Target sequence: MLDGFRTIKQQKLSDDPELNSVVVSYLDDFNDIYKWSEYASDDFIAKVYMWCSGDTSESKTIDEMKALYAEISKETANITDYEINEMNKINADEYEVVVYRSWDNGSDDTAVYSMIKMDGVWKVDDRY

Starting binder sequence: MTEKEVLEEFREKAEEFRKTKDHKVFLEIVKIGNYLEKYAEEKGMDEAYEETKKFLLDVIPQMQ

Predicted structure:
């Protein structure tokens, strides 16, 4: 069953295991907003919703935004692999995380995430 | 606007986004997509709609 997984790339993680767990969980759950949103701030969820929909009205609840994004994302490309290339401490409550991503449409890219500690819990808060 | 004009605007913005990754440029493409979703059937712009939709489905998750 697991014979094909010996090529899993090593991630470049920080010295903060709680931060590492949040970043890995967000990326492992990337293709399902009902899962990845547990690791993201409401501001980030709203930003992702606004970019996908063009809806800047702020008239929707977070749950409504998740439902609409989930429906659209049934048809969108999905990541198939990722590599965490950098975790850069900005301050005690903020990291910048650089992630290489491979997509099922054959493309790849690099994303830079802002991780913020909010009420003692790390969250994905922004993407450059 | 004609379908050709919509396609030219979309393709120009799509190329600009590929070069710059500017989120504001992406939002302009989303606005084109919303216009086409509302008006493409009425105005006979199915080619523009399908091309814009295909691009957006590939790129929307990249903004995540």
């Amino acid at each position: 069953m697991l014979d094909g997984f010996r090529t899993i790339k090593q991630q470049k993680l920080s010295d903060d295991p709680e931060l590492n767990s949040v970043v890995v969980s967000y990326l492992d759950d990337f293709n399902d907003i009902y899962k990845w949103s547990e690791y993201a701030s409401d501001d980030f969820i709203a930003k992702v919703y606004m970019w996908c929909s063009g809806d800047t009205s702020e008239s929707k609840t977070i749950d409504e935004m998740k439902a609409l994004y989930a429906e659209i994302s049934k048809e969108t490309a999905n990541i198939t692999d990722y590599e965490i290339n950098e975790m850069n401490k900005i301050n005690a409550d903020e990291y910048e995380v650089v992630v290489y991503r491979s997509w099922d449409n054959g493309s790849d890219d690099t994303a830079v995430y802002s991780m913020i500690k909010m009420d003692g819990v790390w969250k994905v808060d922004d993407r450059y | 606007m004609t379908e050709k004009e919509v396609l030219e605007e979309f393709r120009e913005k799509a190329e600009e986004f590929r070069k710059t990754k500017d989120h504001k440029v992406f939002l302009e493409i989303v606005k084109i997509g919303n216009y086409l979703e509302k008006y493409a059937e009425e105005k006979g712009m199915d080619e523009a709609y399908e091309e814009t939709k295909k691009f957006l489905l590939d790129v929307i998750p990249q903004m995540q």

The target was a DUF4878 domain-containing protein from an unclassified Paenibacillus, and the binder a 64-residue minibinder. The binder's helix 2 lay against the target's Met50 to Ser53, while helix 3 ran past Glu75, Thr76, Ala77 and Trp103. Its terminal Gln64 sat among the target's Tyr26, Phe30, Trp36 and Tyr69. All structures and outcomes here were computed rather than measured, and real binding may differ. Each mutant was built on and compared with the template, the best design up to that point.

The first mutant was L27Y/P61L. Binder Leu27 had rested on the target's Met50 and Trp51, and Pro61 on Thr76, Ala77 and Trp103. The pair was predicted to be unfavorable to binding. Tyr27 shifted to the target's Gly54 and Thr56, while Leu61 reached Phe30 and Tyr69 but left Ala77. Either displacement could have been the cost.

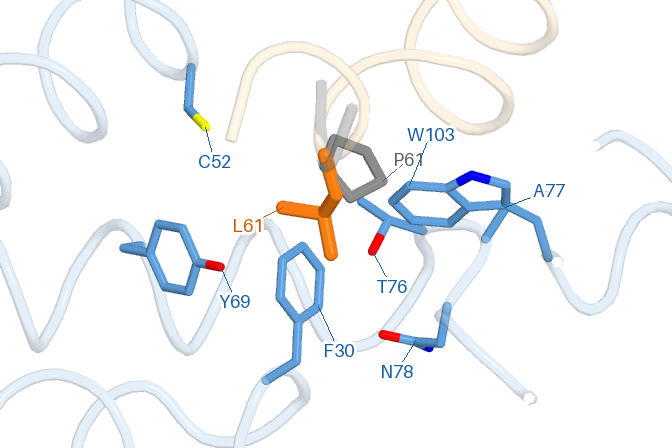
P61L near target Phe30, Tyr69, Thr76, Ala77 and Trp103, with the old side chain gray, the new one orange and target residues blue. Dashes in these pictures mark polar contacts in a single prediction; the discussion ignores those that don't recur across predictions.

L27F put an aromatic ring in place of the leucine on the target's Met50 and Trp51. It left the modelled hold about as it was, and the template stayed. Phe27 kept the same partners, so the extra bulk apparently added little.

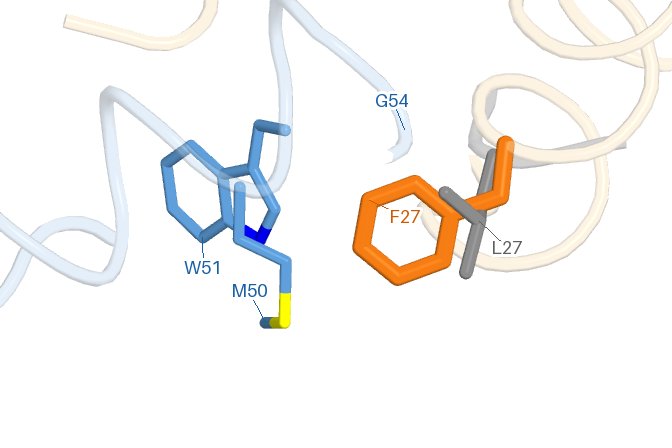
L27F beside target Met50, Trp51 and Gly54.

F26W/P61N changed binder Phe26, which lay on the target's Trp51, and the proline against Thr76, Ala77 and Trp103. This mutant was predicted to bind more loosely. Trp26 added a hydrogen bond to the target's Trp51 backbone, and Asn61 bonded to Tyr69, Thr76 and the Ala77 backbone. Such bonds may not have repaid the cost of taking polar groups out of water.

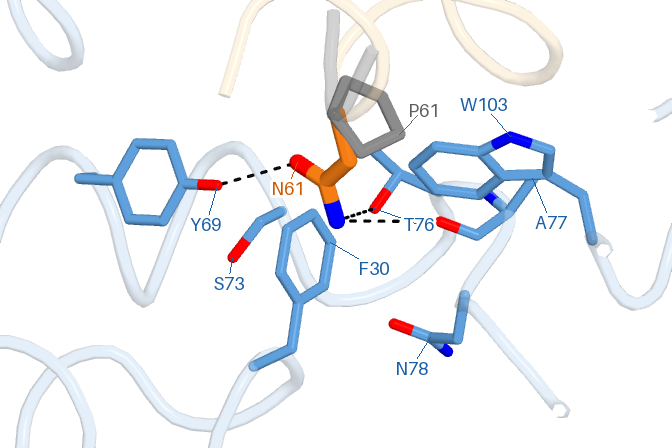
P61N among target Tyr69, Thr76, Ala77 and Trp103.

L57R/D58Y altered neighbors in helix 3: Leu57 had packed against the target's Glu75 and Thr76, and Asp58 had hydrogen-bonded to Asn105. The target was engaged worse in the model. Arg57 formed a salt bridge with target Glu75, but binder Lys53 lost its own, and Tyr58 merely leaned on Asn105. I suspect one ion pair simply replaced another while a useful hydrogen bond went.

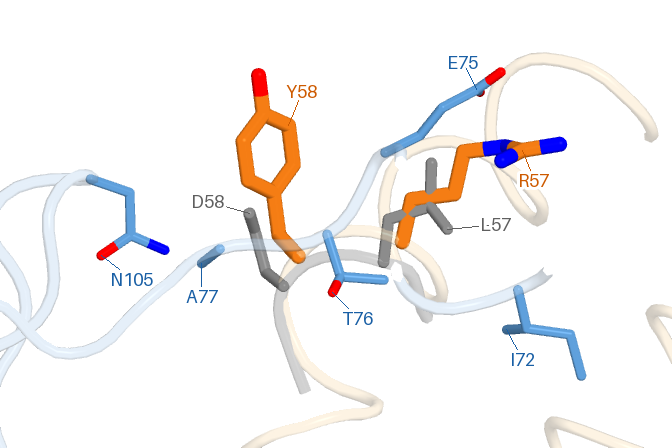
L57R/D58Y with target Glu75, Thr76, Ala77 and Asn105.

I60L rearranged the branching of a side chain lying on the target's Cys52 and Thr76. The mutant outperformed the template in the prediction and replaced it. Leu60 also reached target Ile72, and binder Met63 settled onto Cys52, although the Lys53 salt bridge disappeared. Leucine probably fitted this hydrophobic patch better, and it is generally more comfortable in a helix.

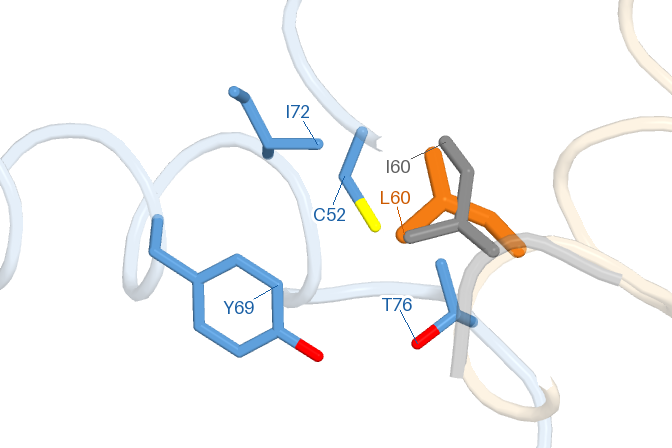
I60L against target Cys52, Ile72 and Thr76.

Next came L27M/E42K. Binder Leu27 now touched the target's Trp51 and Gly54, while Glu42 had no lasting contact. Predicted affinity rose greatly, and both swaps were carried forward. Met27 lay on the target's Met50 and Trp51, and the backbone of binder Asp58 gained a bond to Asn105. Lys42 stayed clear of the target, so contacts could not explain any part it played.

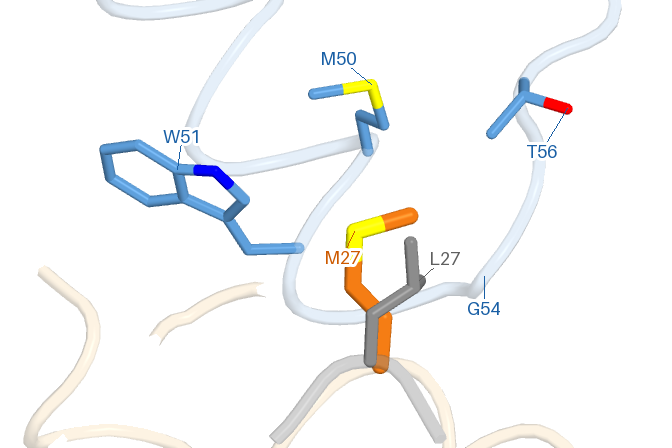
L27M beside target Met50, Trp51, Gly54 and Thr56.

M27L took the methionine off the target's Met50 and Trp51 while keeping binder Lys42. The reversal appeared unfavorable to binding in the model, so Met27 stayed. Leu27 returned to the target's Trp51 and Gly54 and missed Met50. This isolated a benefit from methionine, whose flexible, unbranched chain probably molded to that surface better.

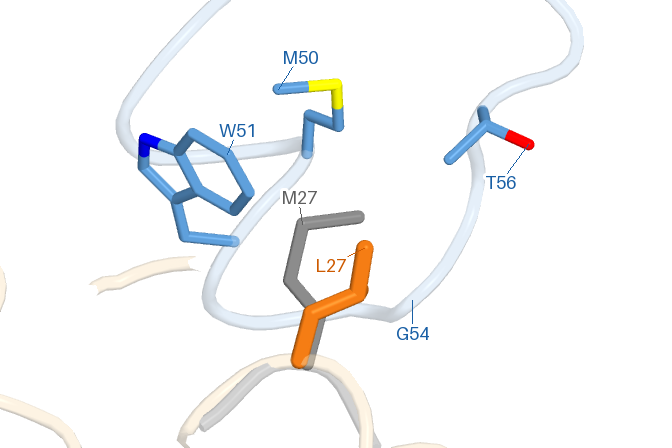
M27L with target Met50, Trp51, Gly54 and Thr56.

V30A trimmed a helix 2 valine that sat on the target's Cys52 and Ser53. It loosened the predicted hold. Ala30 retained only Ser53, and although binder Phe26 moved onto Cys52, the smaller side chain presumably left the spot underfilled.

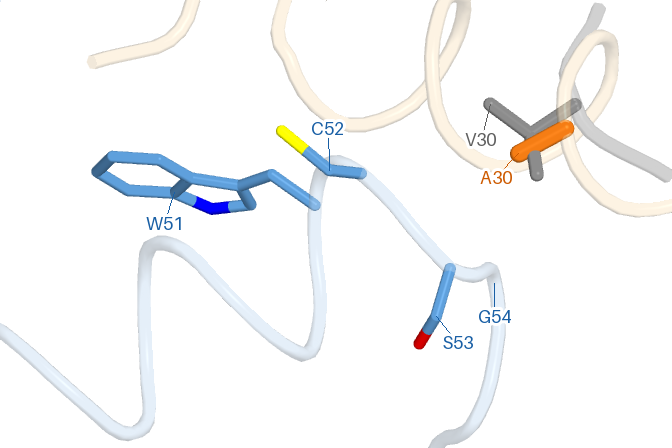
V30A next to target Trp51, Cys52, Ser53 and Gly54.

In F26L/Q64L, binder Phe26 had only grazed the target's Trp51 and Cys52, whereas Gln64 had hydrogen-bonded to Trp36, Tyr69 and the Phe30 backbone. The mutant was expected to bind far more loosely. Leu26 made no steady contact. Leu64 packed among the target's Phe30, Trp36, Phe44, Val48 and Tyr69 but could not make the amide's bonds, a plausible source of the loss.

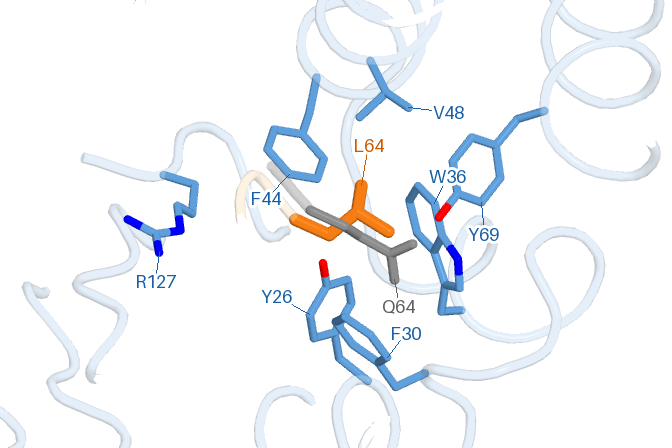
Q64L among target Tyr26, Phe30, Trp36, Phe44, Val48 and Tyr69.

L56K/Q64L paired the same replacement of the hydrogen-bonding glutamine with a swap at binder Leu56, which had brushed the target's Thr76. Modelled engagement was far worse than the template's. Lys56 bonded to the target's Cys52 backbone, while binder Val30 came off Cys52 and Ser53. Leu64 again offered packing in place of side-chain hydrogen bonds, so both swaps could have hurt.

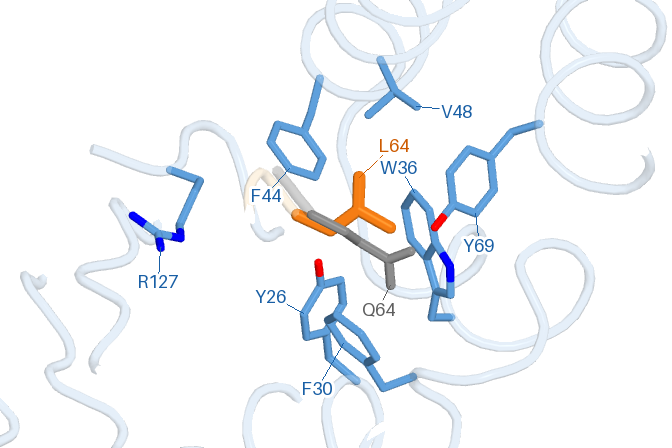
Q64L with target Phe30, Trp36, Val48 and Tyr69.

M27R/L57M changed the methionine on the target's Met50 and Trp51 and the leucine on Glu75 and Thr76. It underperformed the template by a wide margin in the prediction. Met57 preserved the leucine's contacts, including the backbone bond to target Ala77, but Arg27 touched only Thr56. Putting a charge at that hydrophobic patch seemed the likelier cause, though it was not tested alone.

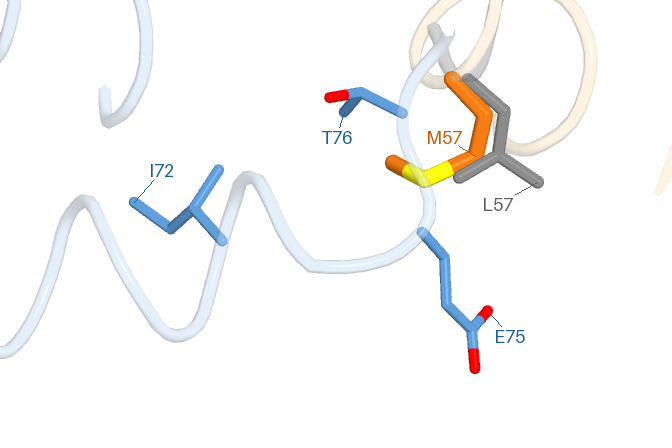
L57M near target Ile72, Glu75 and Thr76.

L60S/P61N replaced the binder residues covering the target's Cys52, Ile72, Thr76, Ala77 and Trp103. Computed affinity came out far lower. Ser60 hydrogen-bonded to the target's Thr76 but left Ile72, and Asn61 bonded to Tyr69, Thr76 and Ala77. Binder Val30 and Asn34 both lost target Ser53. Polar side chains seemed a poor substitute for nonpolar packing here.

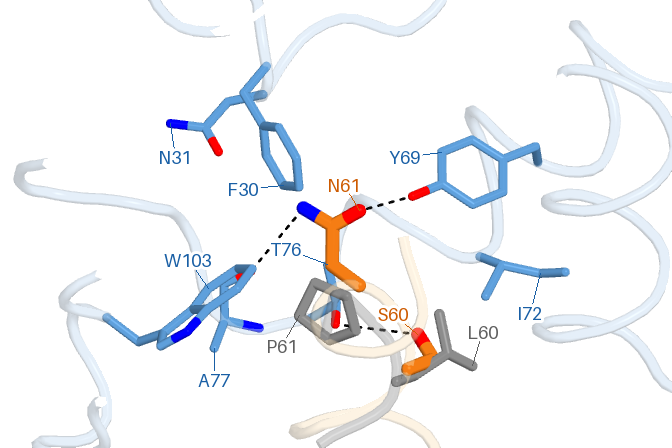
L60S/P61N among target Phe30, Tyr69, Ile72, Thr76, Ala77 and Trp103.

K31I/Q62M involved binder Lys31, which skimmed the target's Gly54, and Gln62, which lay against Trp103 and Asp109. The pair was predicted to be unfavorable to binding. Ile31 found no regular partner. Met62 kept the backbone bonds to the target's Arg101 and Arg127 but lost Asp109, perhaps because an acidic neighbor suits an amide better.

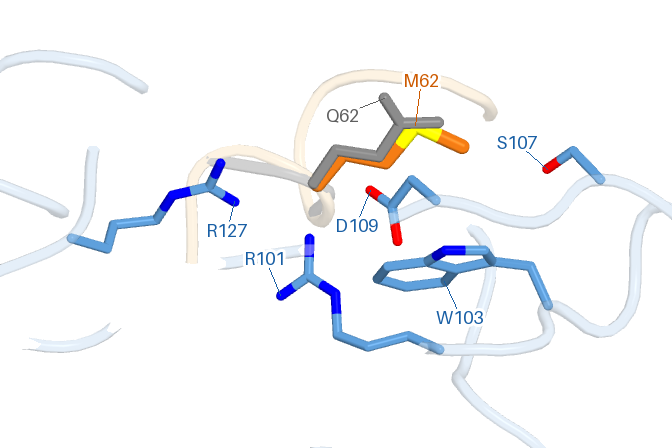
Q62M with target Arg101, Trp103, Asp109 and Arg127.

H23P/F26M changed two helix 2 residues, His23 resting on the target's Trp51 and Phe26 lightly touching Trp51 and Cys52. The modelled hold tightened, and this mutant became the template. Pro23 still packed on Trp51, and Met26 only grazed it. Binder Met63 gained a backbone bond to target Arg127, while Leu60 lost Ile72 and Thr76. Proline may have steadied the start of the helix, but the contacts did not clearly explain the gain or separate the swaps.

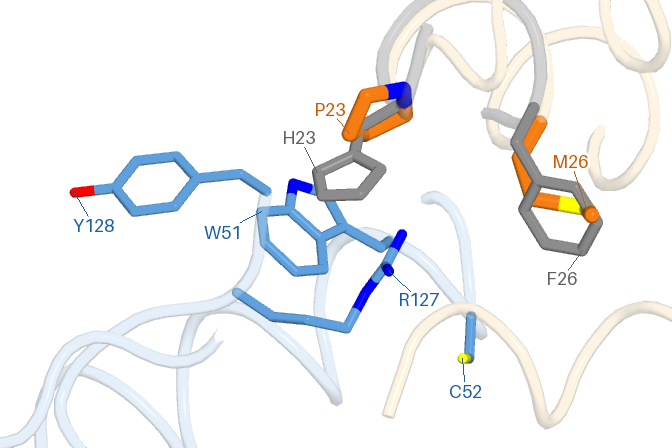
H23P/F26M near target Trp51, Cys52, Arg127 and Tyr128.

D58S/Q64L replaced the aspartate bonded to the target's Asn105 and the glutamine bonded to Phe30, Trp36 and Tyr69. Predicted binding was far looser. Ser58 scarcely reached Asn105, Leu64 again lacked the amide's bonds, and binder Met63 lost the target's Cys52 and Arg127. Q64L was never tested alone, but its poor showing with three different partners suggested that the glutamine mattered.

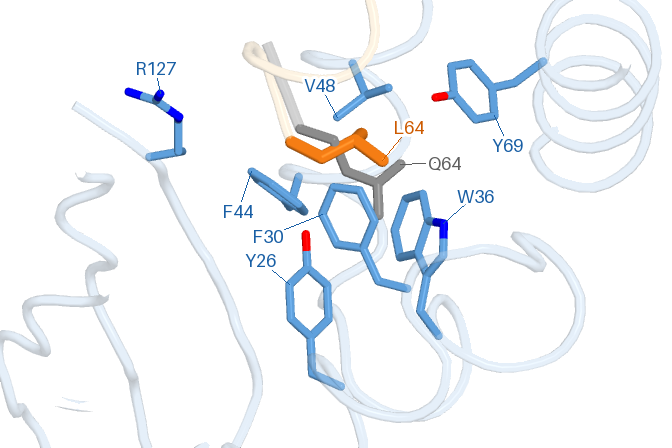
Q64L surrounded by target Tyr26, Phe30, Trp36, Val48 and Tyr69.

P61A removed the ring that sat on the target's Thr76, Ala77 and Trp103. The target was engaged far worse in the prediction. Ala61 lost Ala77, and across the interface binder Met27, Val30 and Asn34 lost Trp51, Cys52 and Ser53, respectively. Proline probably both filled its site and shaped the end of helix 3, which would also fit the results with leucine and asparagine.

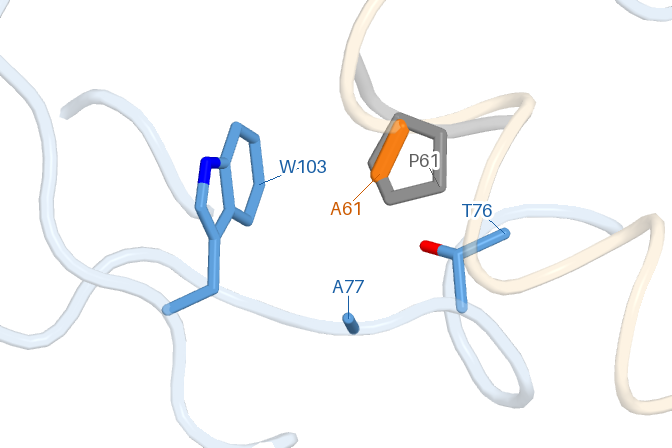
P61A against target Thr76, Ala77 and Trp103.

The best design overall was H23P/F26M/L27M/E42K/I60L, which was predicted to bind far better than the start, with a confidently modelled interface.

Final binder sequence: MTEKEVLEEFREKAEEFRKTKDPKVMMEIVKIGNYLEKYAEKKGMDEAYEETKKFLLDVLPQMQ

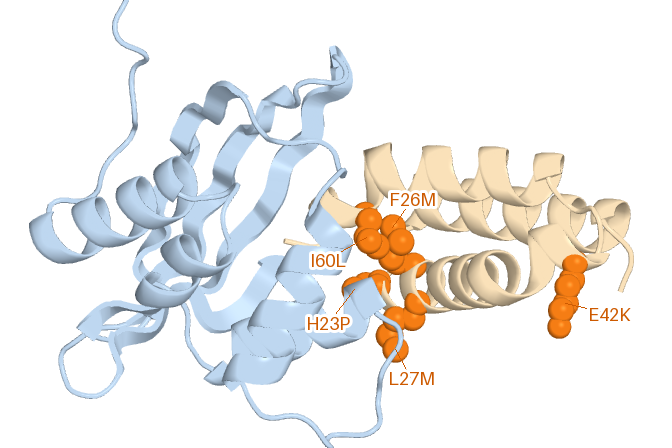
The whole final complex, with the target pale blue, the binder pale orange and the side chains that differ from the start as orange spheres.

Against this target, the predictions favored well-fitted nonpolar side chains on both helices: methionine at binder position 27 for the target's Met50 and Trp51, valine at 30 and leucine at 60 around Cys52, and proline at 61 against Thr76, Ala77 and Trp103. Pro23 and Met26 were favored as a pair, while the value of Lys42 remained open.

On evidence from paired swaps, they also favored keeping binder Asp58 for the target's Asn105, Gln62 beside Asp109, and especially Gln64, whose amide found hydrogen-bond partners in an aromatic pocket. Binder Leu57 and Asn34 held the target's backbone at Ala77 and Ser53. The changes to avoid were shrinking 30 or 61 and, less certainly, putting a charge at 27, polar groups at 60 and 61, or leucine at 64. Extra hydrogen bonds or a new salt bridge did not by themselves make a better predicted binder.